# Fitting a helical minibinder to a PaaI family thioesterase

The binder covers a largely nonpolar patch on the PaaI family thioesterase of *Sphingomonas lacunae*. A target helix forms the middle of this surface, bordered by short strands, loops and several charged side chains.

Target sequence: MPPYARGLDVAIDGEMDGRAVLIMPWSKKVMGRPGFFHGGAITGLLELAGLVLLRDRLALEDPTARFKPINVTTSFMRGAVERDCRAVAQVERLGRNLANISAIAWQDSPDKPIASAQLAYRIRRGG

Starting design: MSLEEELDELADEIAKFASKSKGKKLDKAFILAAILWIAADSMDEEDQKEVLKDGKEEYKELKQ

Here is the predicted structure of the unmutated complex.
Amino acid sequence: MPPYARGLDVAIDGEMDGRAVLIMPWSKKVMGRPGFFHGGAITGLLELAGLVLLRDRLALEDPTARFKPINVTTSFMRGAVERDCRAVAQVERLGRNLANISAIAWQDSPDKPIASAQLAYRIRRGG
Amino acid sequence: MSLEEELDELADEIAKFASKSKGKKLDKAFILAAILWIAADSMDEEDQKEVLKDGKEEYKELKQ
């Protein structure tokens, strides 16, 4: 079972320039090798940041919009140790049916990310 | 109905519930819907079954 799937402890904790910041606390549920987050948990956090950003951007225009991930490319830069991880996403392109989103995750500072992702989502409306 | 379809349908239902909610309940409901969408698209059947089971249980708690 992927650890991040049991990470229903992910929450919104603040904002960065109007973009929701997500937090994933450390727990054994998200452990990969001893002392470190599972890579799948970090990728999941990055994907969730993208979906929350899209919801926030589209909620007033179309609250029935749904978003389906098409592609995720993750670059891991540092091992994520036994502390909280945060993530924030940014719109690179927002079309009618497709969004390209970038996201970063960090523990110490967003200037020293542990991982980044390029994300593509299909947008379906009126469902 | 396939596990992928069950996950998508539950996620869509929870997202609609979230749109009628406010504050922390809105956030929790949407994050749950998002997890289910990701599971439908990206997880194998064993993990999908577990996420679907947990998601139904969490959703019942959110509606209380």

The binder has 64 residues in three helices, and each round applies its substitutions to the best design so far. All structures and outcomes are computed, and none comes from an assay.

## 1. A34Y

A34, in the binder's second helix, rests against target L51. From what the model says, A34Y likely diminishes binding. The variant cannot be placed reliably, perhaps because a tyrosine ring has no room between the two helices.

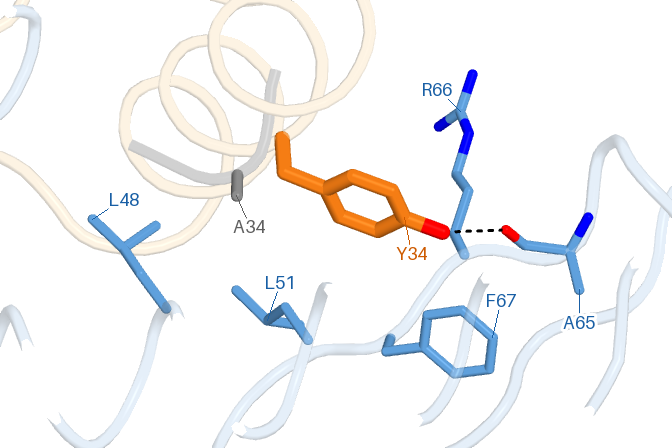
A34Y near target L48, L51 and F67, with the old side chain gray, the new one orange and target residues blue. Here and below, any dashes link polar atoms that lie close in one sampled model; the text follows the consensus of the predictions, so the two can differ.

## 2. F30V/I38F

Both positions lie in helix 2, where F30 contacts target L51, V52, R55 and F67, and I38 contacts target Y4, E47, L48 and L51. The pair is predicted to be a large regression, with no dependable binding geometry. Valine may leave a cavity and phenylalanine may crowd its neighbors, but their effects cannot be separated.

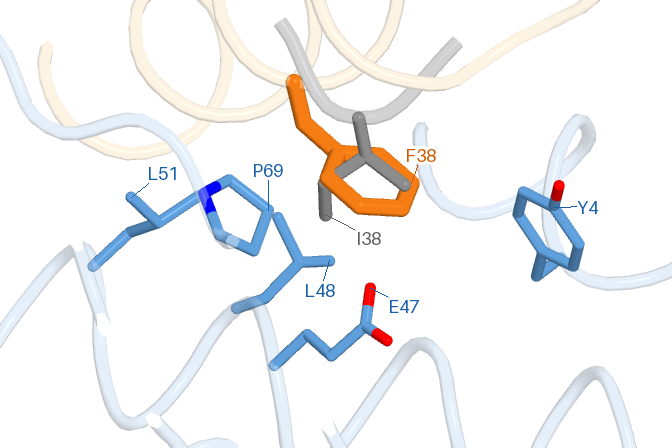
I38F with target Y4, E47, L48 and L51.

## 3. D47M/E58D

In helix 3, D47 lies against target M1 and P2 and hydrogen-bonds to the M1 backbone, while E58 touches target L8. By the model's reckoning, D47M/E58D binds about as well as the starting design, which is retained. The methionine meets target P2 and P3, D58 grazes target R6, and binder E50 loses its salt bridge to R6. These peripheral contacts appear exchangeable.

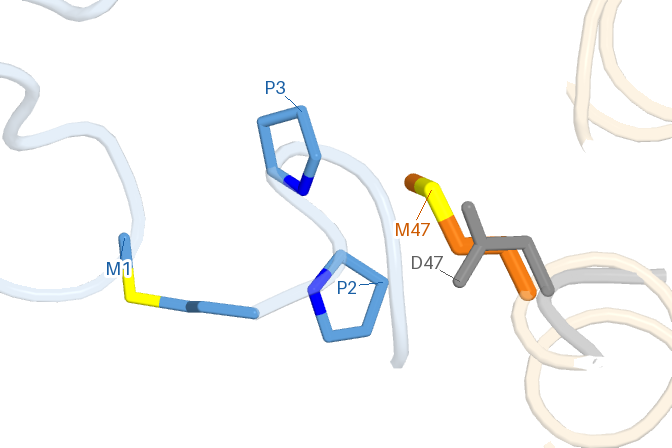
D47M beside target M1, P2 and P3.

## 4. I31V

I31, in helix 2, sits against target V10 and A11. The I31V variant's predicted grip is looser than before, and its placement is uncertain. Valine is one carbon shorter and may fall short of this nonpolar strip.

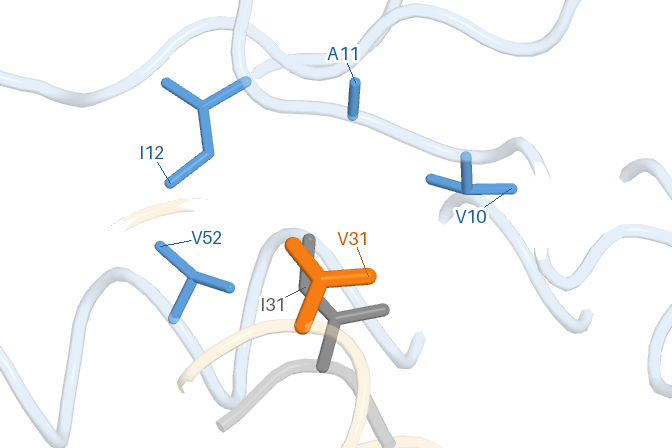
I31V near target V10, A11 and I12.

## 5. F30Y/I38T

These substitutions return to F30 and I38, which flank target L51. In the modelled complex, the pair sharply reduces affinity, and no trustworthy arrangement emerges. Each brings a hydroxyl into greasy surroundings, a plausible cost, though neither can be blamed individually.

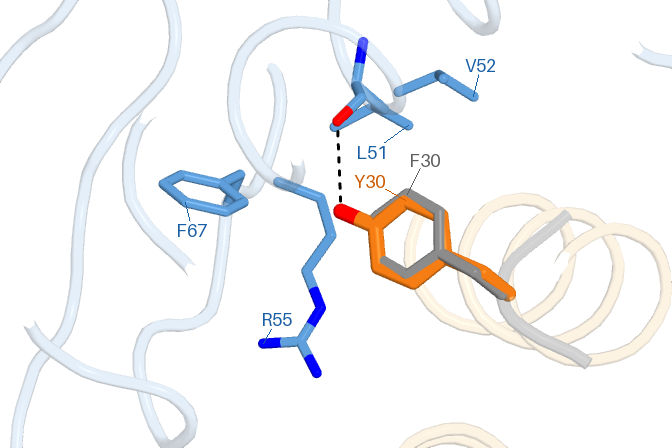
F30Y among target L51, V52, R55 and F67.

## 6. F30T

Here F30, with its four target partners, is replaced alone. The expected effect on affinity is detrimental. T30 keeps only target R55, and binder I38 loses touch with target E47. Threonine seems too small and polar to span the pocket that the ring fills.

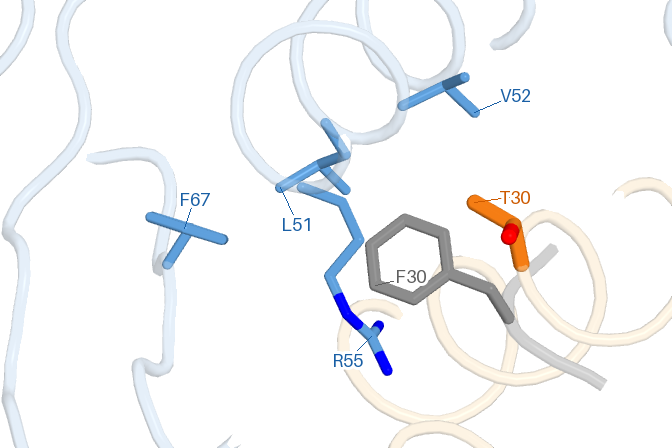
F30T with target L51, V52, R55 and F67.

## 7. A34G

This substitution removes the methyl group with which A34 meets target L51. The model suggests that A34G greatly enhances binding, and it is carried forward. G34 only brushes target L48 and L51, but binder W37 gains contact with L51, while binder D47 gives up its hydrogen bond to target M1. Glycine usually destabilizes helices, yet here it may let the two surfaces settle closer, consistent with the result for tyrosine.

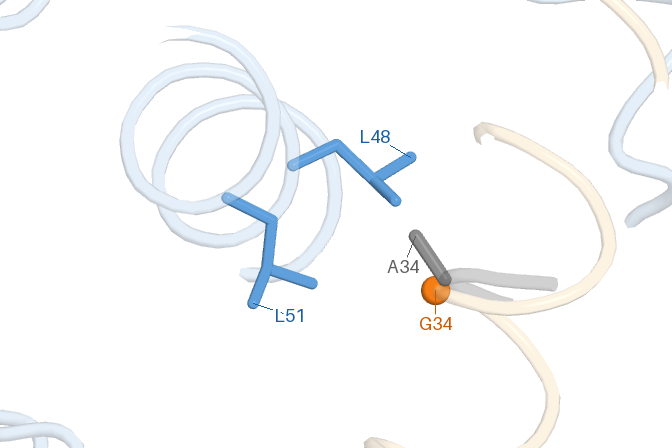
A34G opposite target L48 and L51.

## 8. D8Q/I38L

D8, in helix 1, forms a salt bridge with target K68, and I38 now contacts target E47, L48 and L51. The computed result is a large step back from the A34G design. Q8 merely skims target R66, L38 keeps all three partners, and binder L26 parts from target R55. Either the lost charge pair or leucine's different branching could be responsible.

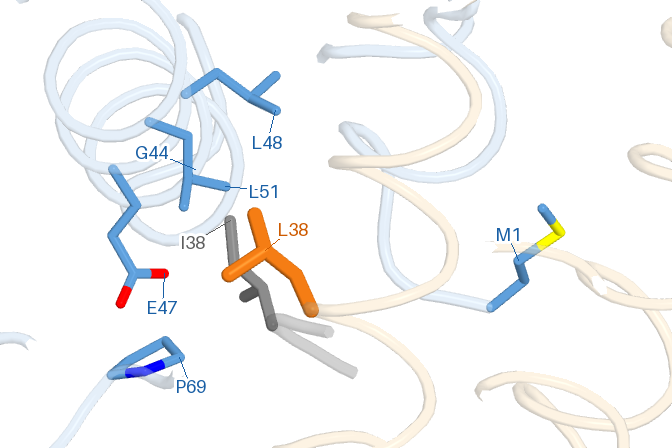
I38L with target E47, L48 and L51.

## 9. L26I/E58R

L26, in helix 2, leans on target R55, and E58 touches target L8. As the model reckons it, L26I/E58R is a far weaker binder than the best design so far. Its position on the target is unresolved, so contacts cannot show whether the altered branching or the charge reversal matters more.

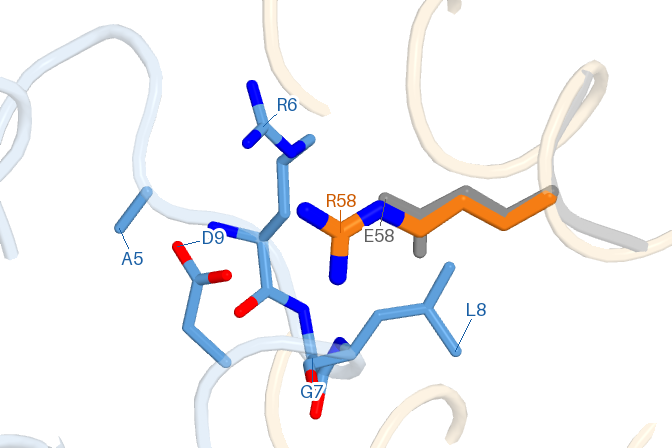
E58R near target R6, L8 and D9, with the variant laid onto the earlier design's pose.

## 10. D41A/G55A

D41, late in helix 2, hardly reaches target P69, and G55, in helix 3, has no persistent target partner. The variant's grip is predicted to be tighter than before, and both substitutions are kept. A41 now rests on P69, while A55 still makes no stable contact. A methyl group probably suits the proline ring better than a carboxylate does, and A55 may steady its helix, but the credit cannot be divided.

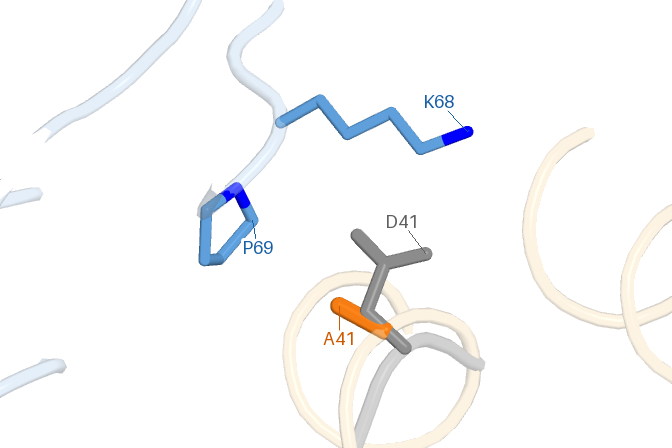
D41A beside target K68 and P69.

## 11. I38V

I38, still against target E47, L48 and L51, is shortened by one carbon. For the modelled complex, I38V is an affinity-reducing change. V38 retains E47 but loses both leucines, which suggests that isoleucine's extra reach matters.

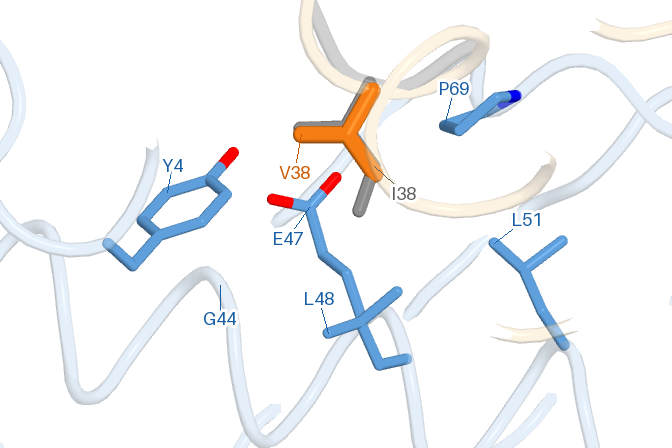
I38V with target E47, L48 and L51.

## 12. F30E

Glutamate replaces the ring that contacts target L51, V52, R55 and F67. The predicted effect on affinity is strongly detrimental. E30 touches only R55 and lies near the like-charged target D56, while binder D27 loses its salt bridge to R55. Repulsion probably compounds the loss of packing also seen with threonine.

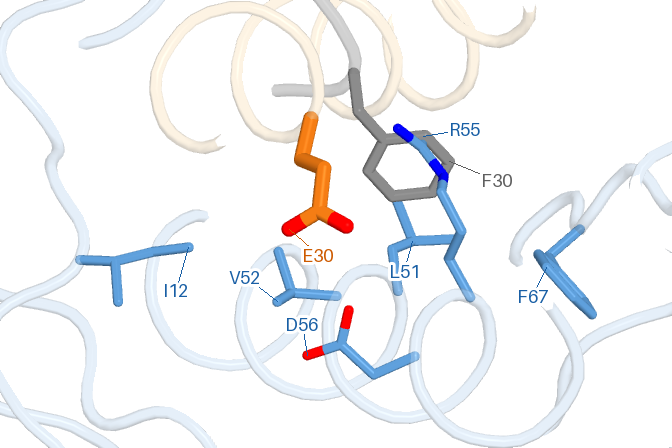
F30E near target L51, R55, D56 and F67.

## 13. D12E/M43R

D12, in helix 1, lies along target R66 and forms a salt bridge with it, while M43, in the loop after helix 2, touches target Y4. According to the model, D12E/M43R likely weakens binding greatly. E12 makes only glancing contact with R66, and R43 finds no lasting partner. Keeping the negative charge does not preserve the bridge here, although either loss could explain the outcome.

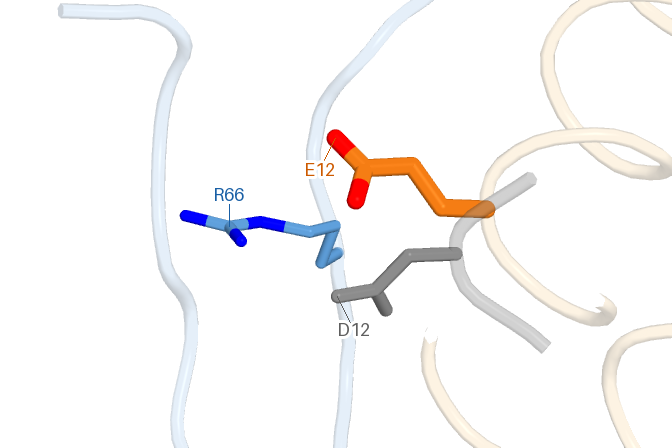
D12E next to target R66.

## 14. S42E

S42, at the end of helix 2, has no consistent contact with the target. S42E is a predicted improvement on the best design so far and is adopted. E42 sits near the like-charged target E47, and binder E50 loses its salt bridge to target R6, so the contacts do not explain the gain.

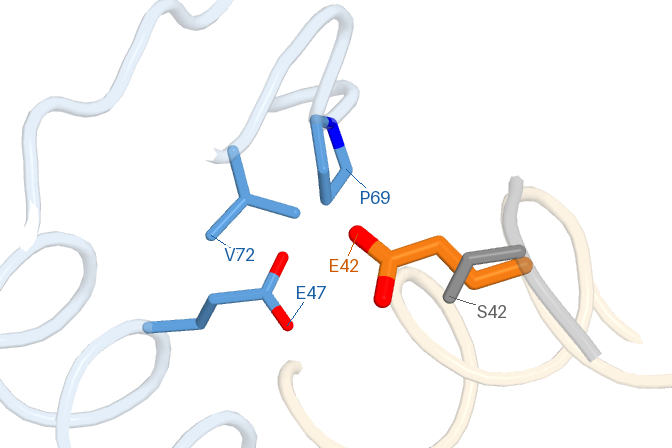
S42E near target E47, P69 and V72.

## 15. A29L

A29 belongs to helix 2 but does not steadily engage the target. In the model's estimate, the A29L variant is about as good a binder as its parent, which stays in place. L29 also lacks a partner, so the added bulk presumably points away from the interface.

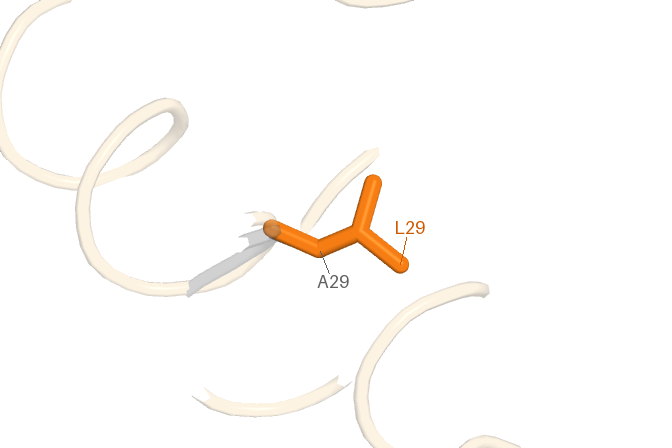
A29L, with no target residue close enough to draw.

## 16. G34N/E58Y

G34 lightly touches target L48 and L51, and E58 by now has no regular target contact. The variant's computed grip is far looser than before, and the model cannot settle on a complex. Asparagine would fit the pattern of crowding at position 34, but Y58 may also contribute.

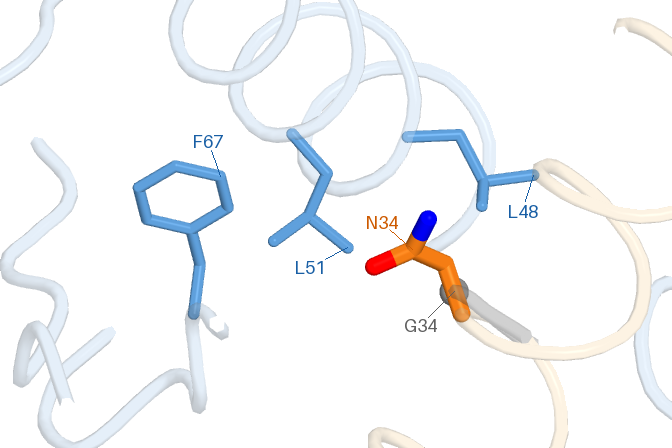
G34N facing target L48, L51 and F67.

## 17. D12A/S19Y

In helix 1, D12 pairs with target R66 and S19 touches target P63. Together the substitutions are expected to reduce affinity severely. A12 still touches R66 but cannot form a salt bridge, while Y19 contacts target A59 and P63. The missing bridge is a plausible cause, as in round 13, though neither round isolates it.

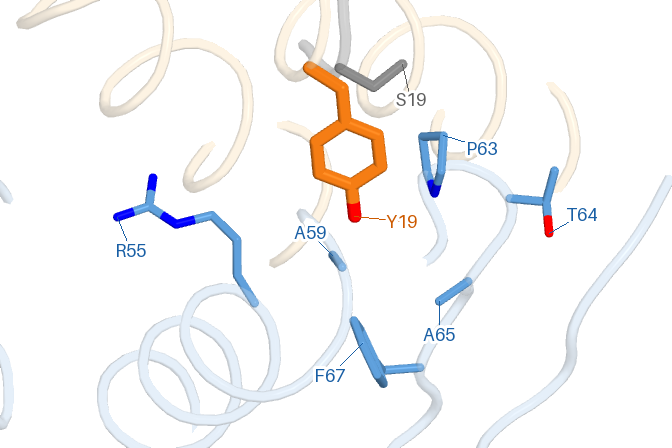
S19Y near target A59, P63 and T64.

## The resulting design

The best design overall comes from round 14 and carries A34G/D41A/S42E/G55A. It is predicted to bind far better than the start, with a confidently modelled interface.

Final design: MSLEEELDELADEIAKFASKSKGKKLDKAFILAGILWIAAAEMDEEDQKEVLKDAKEEYKELKQ

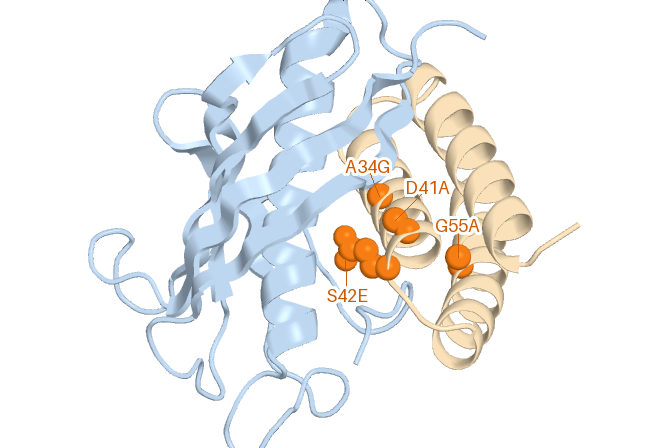
The final complex, with the target pale blue, the binder pale orange and side chains that differ from the start as orange spheres.

## What this target asks of a binder

The predictions favor a close nonpolar fit along binder helix 2. That means phenylalanine at 30 against target L51, V52, R55 and F67, isoleucine at 31 against target V10 and A11, and isoleucine at 38 against target L48 and L51. Glycine is preferred at 34, apparently letting binder W37 reach target L51.

Around this core, the favored design pairs acids with the target's basic residues: D12 with R66, D27 with R55 and E4 with K68, although none is tested alone. Alanines at binder positions 41 and 55 are supported only jointly, and glutamate at 42 helps for unclear reasons. Binder positions 29 and 47 appear more tolerant.

The predictions argue against bulk at 34, shorter side chains at 31 or 38, and small polar or acidic residues at 30. More tentatively, they discourage disturbing the salt bridge to target R66.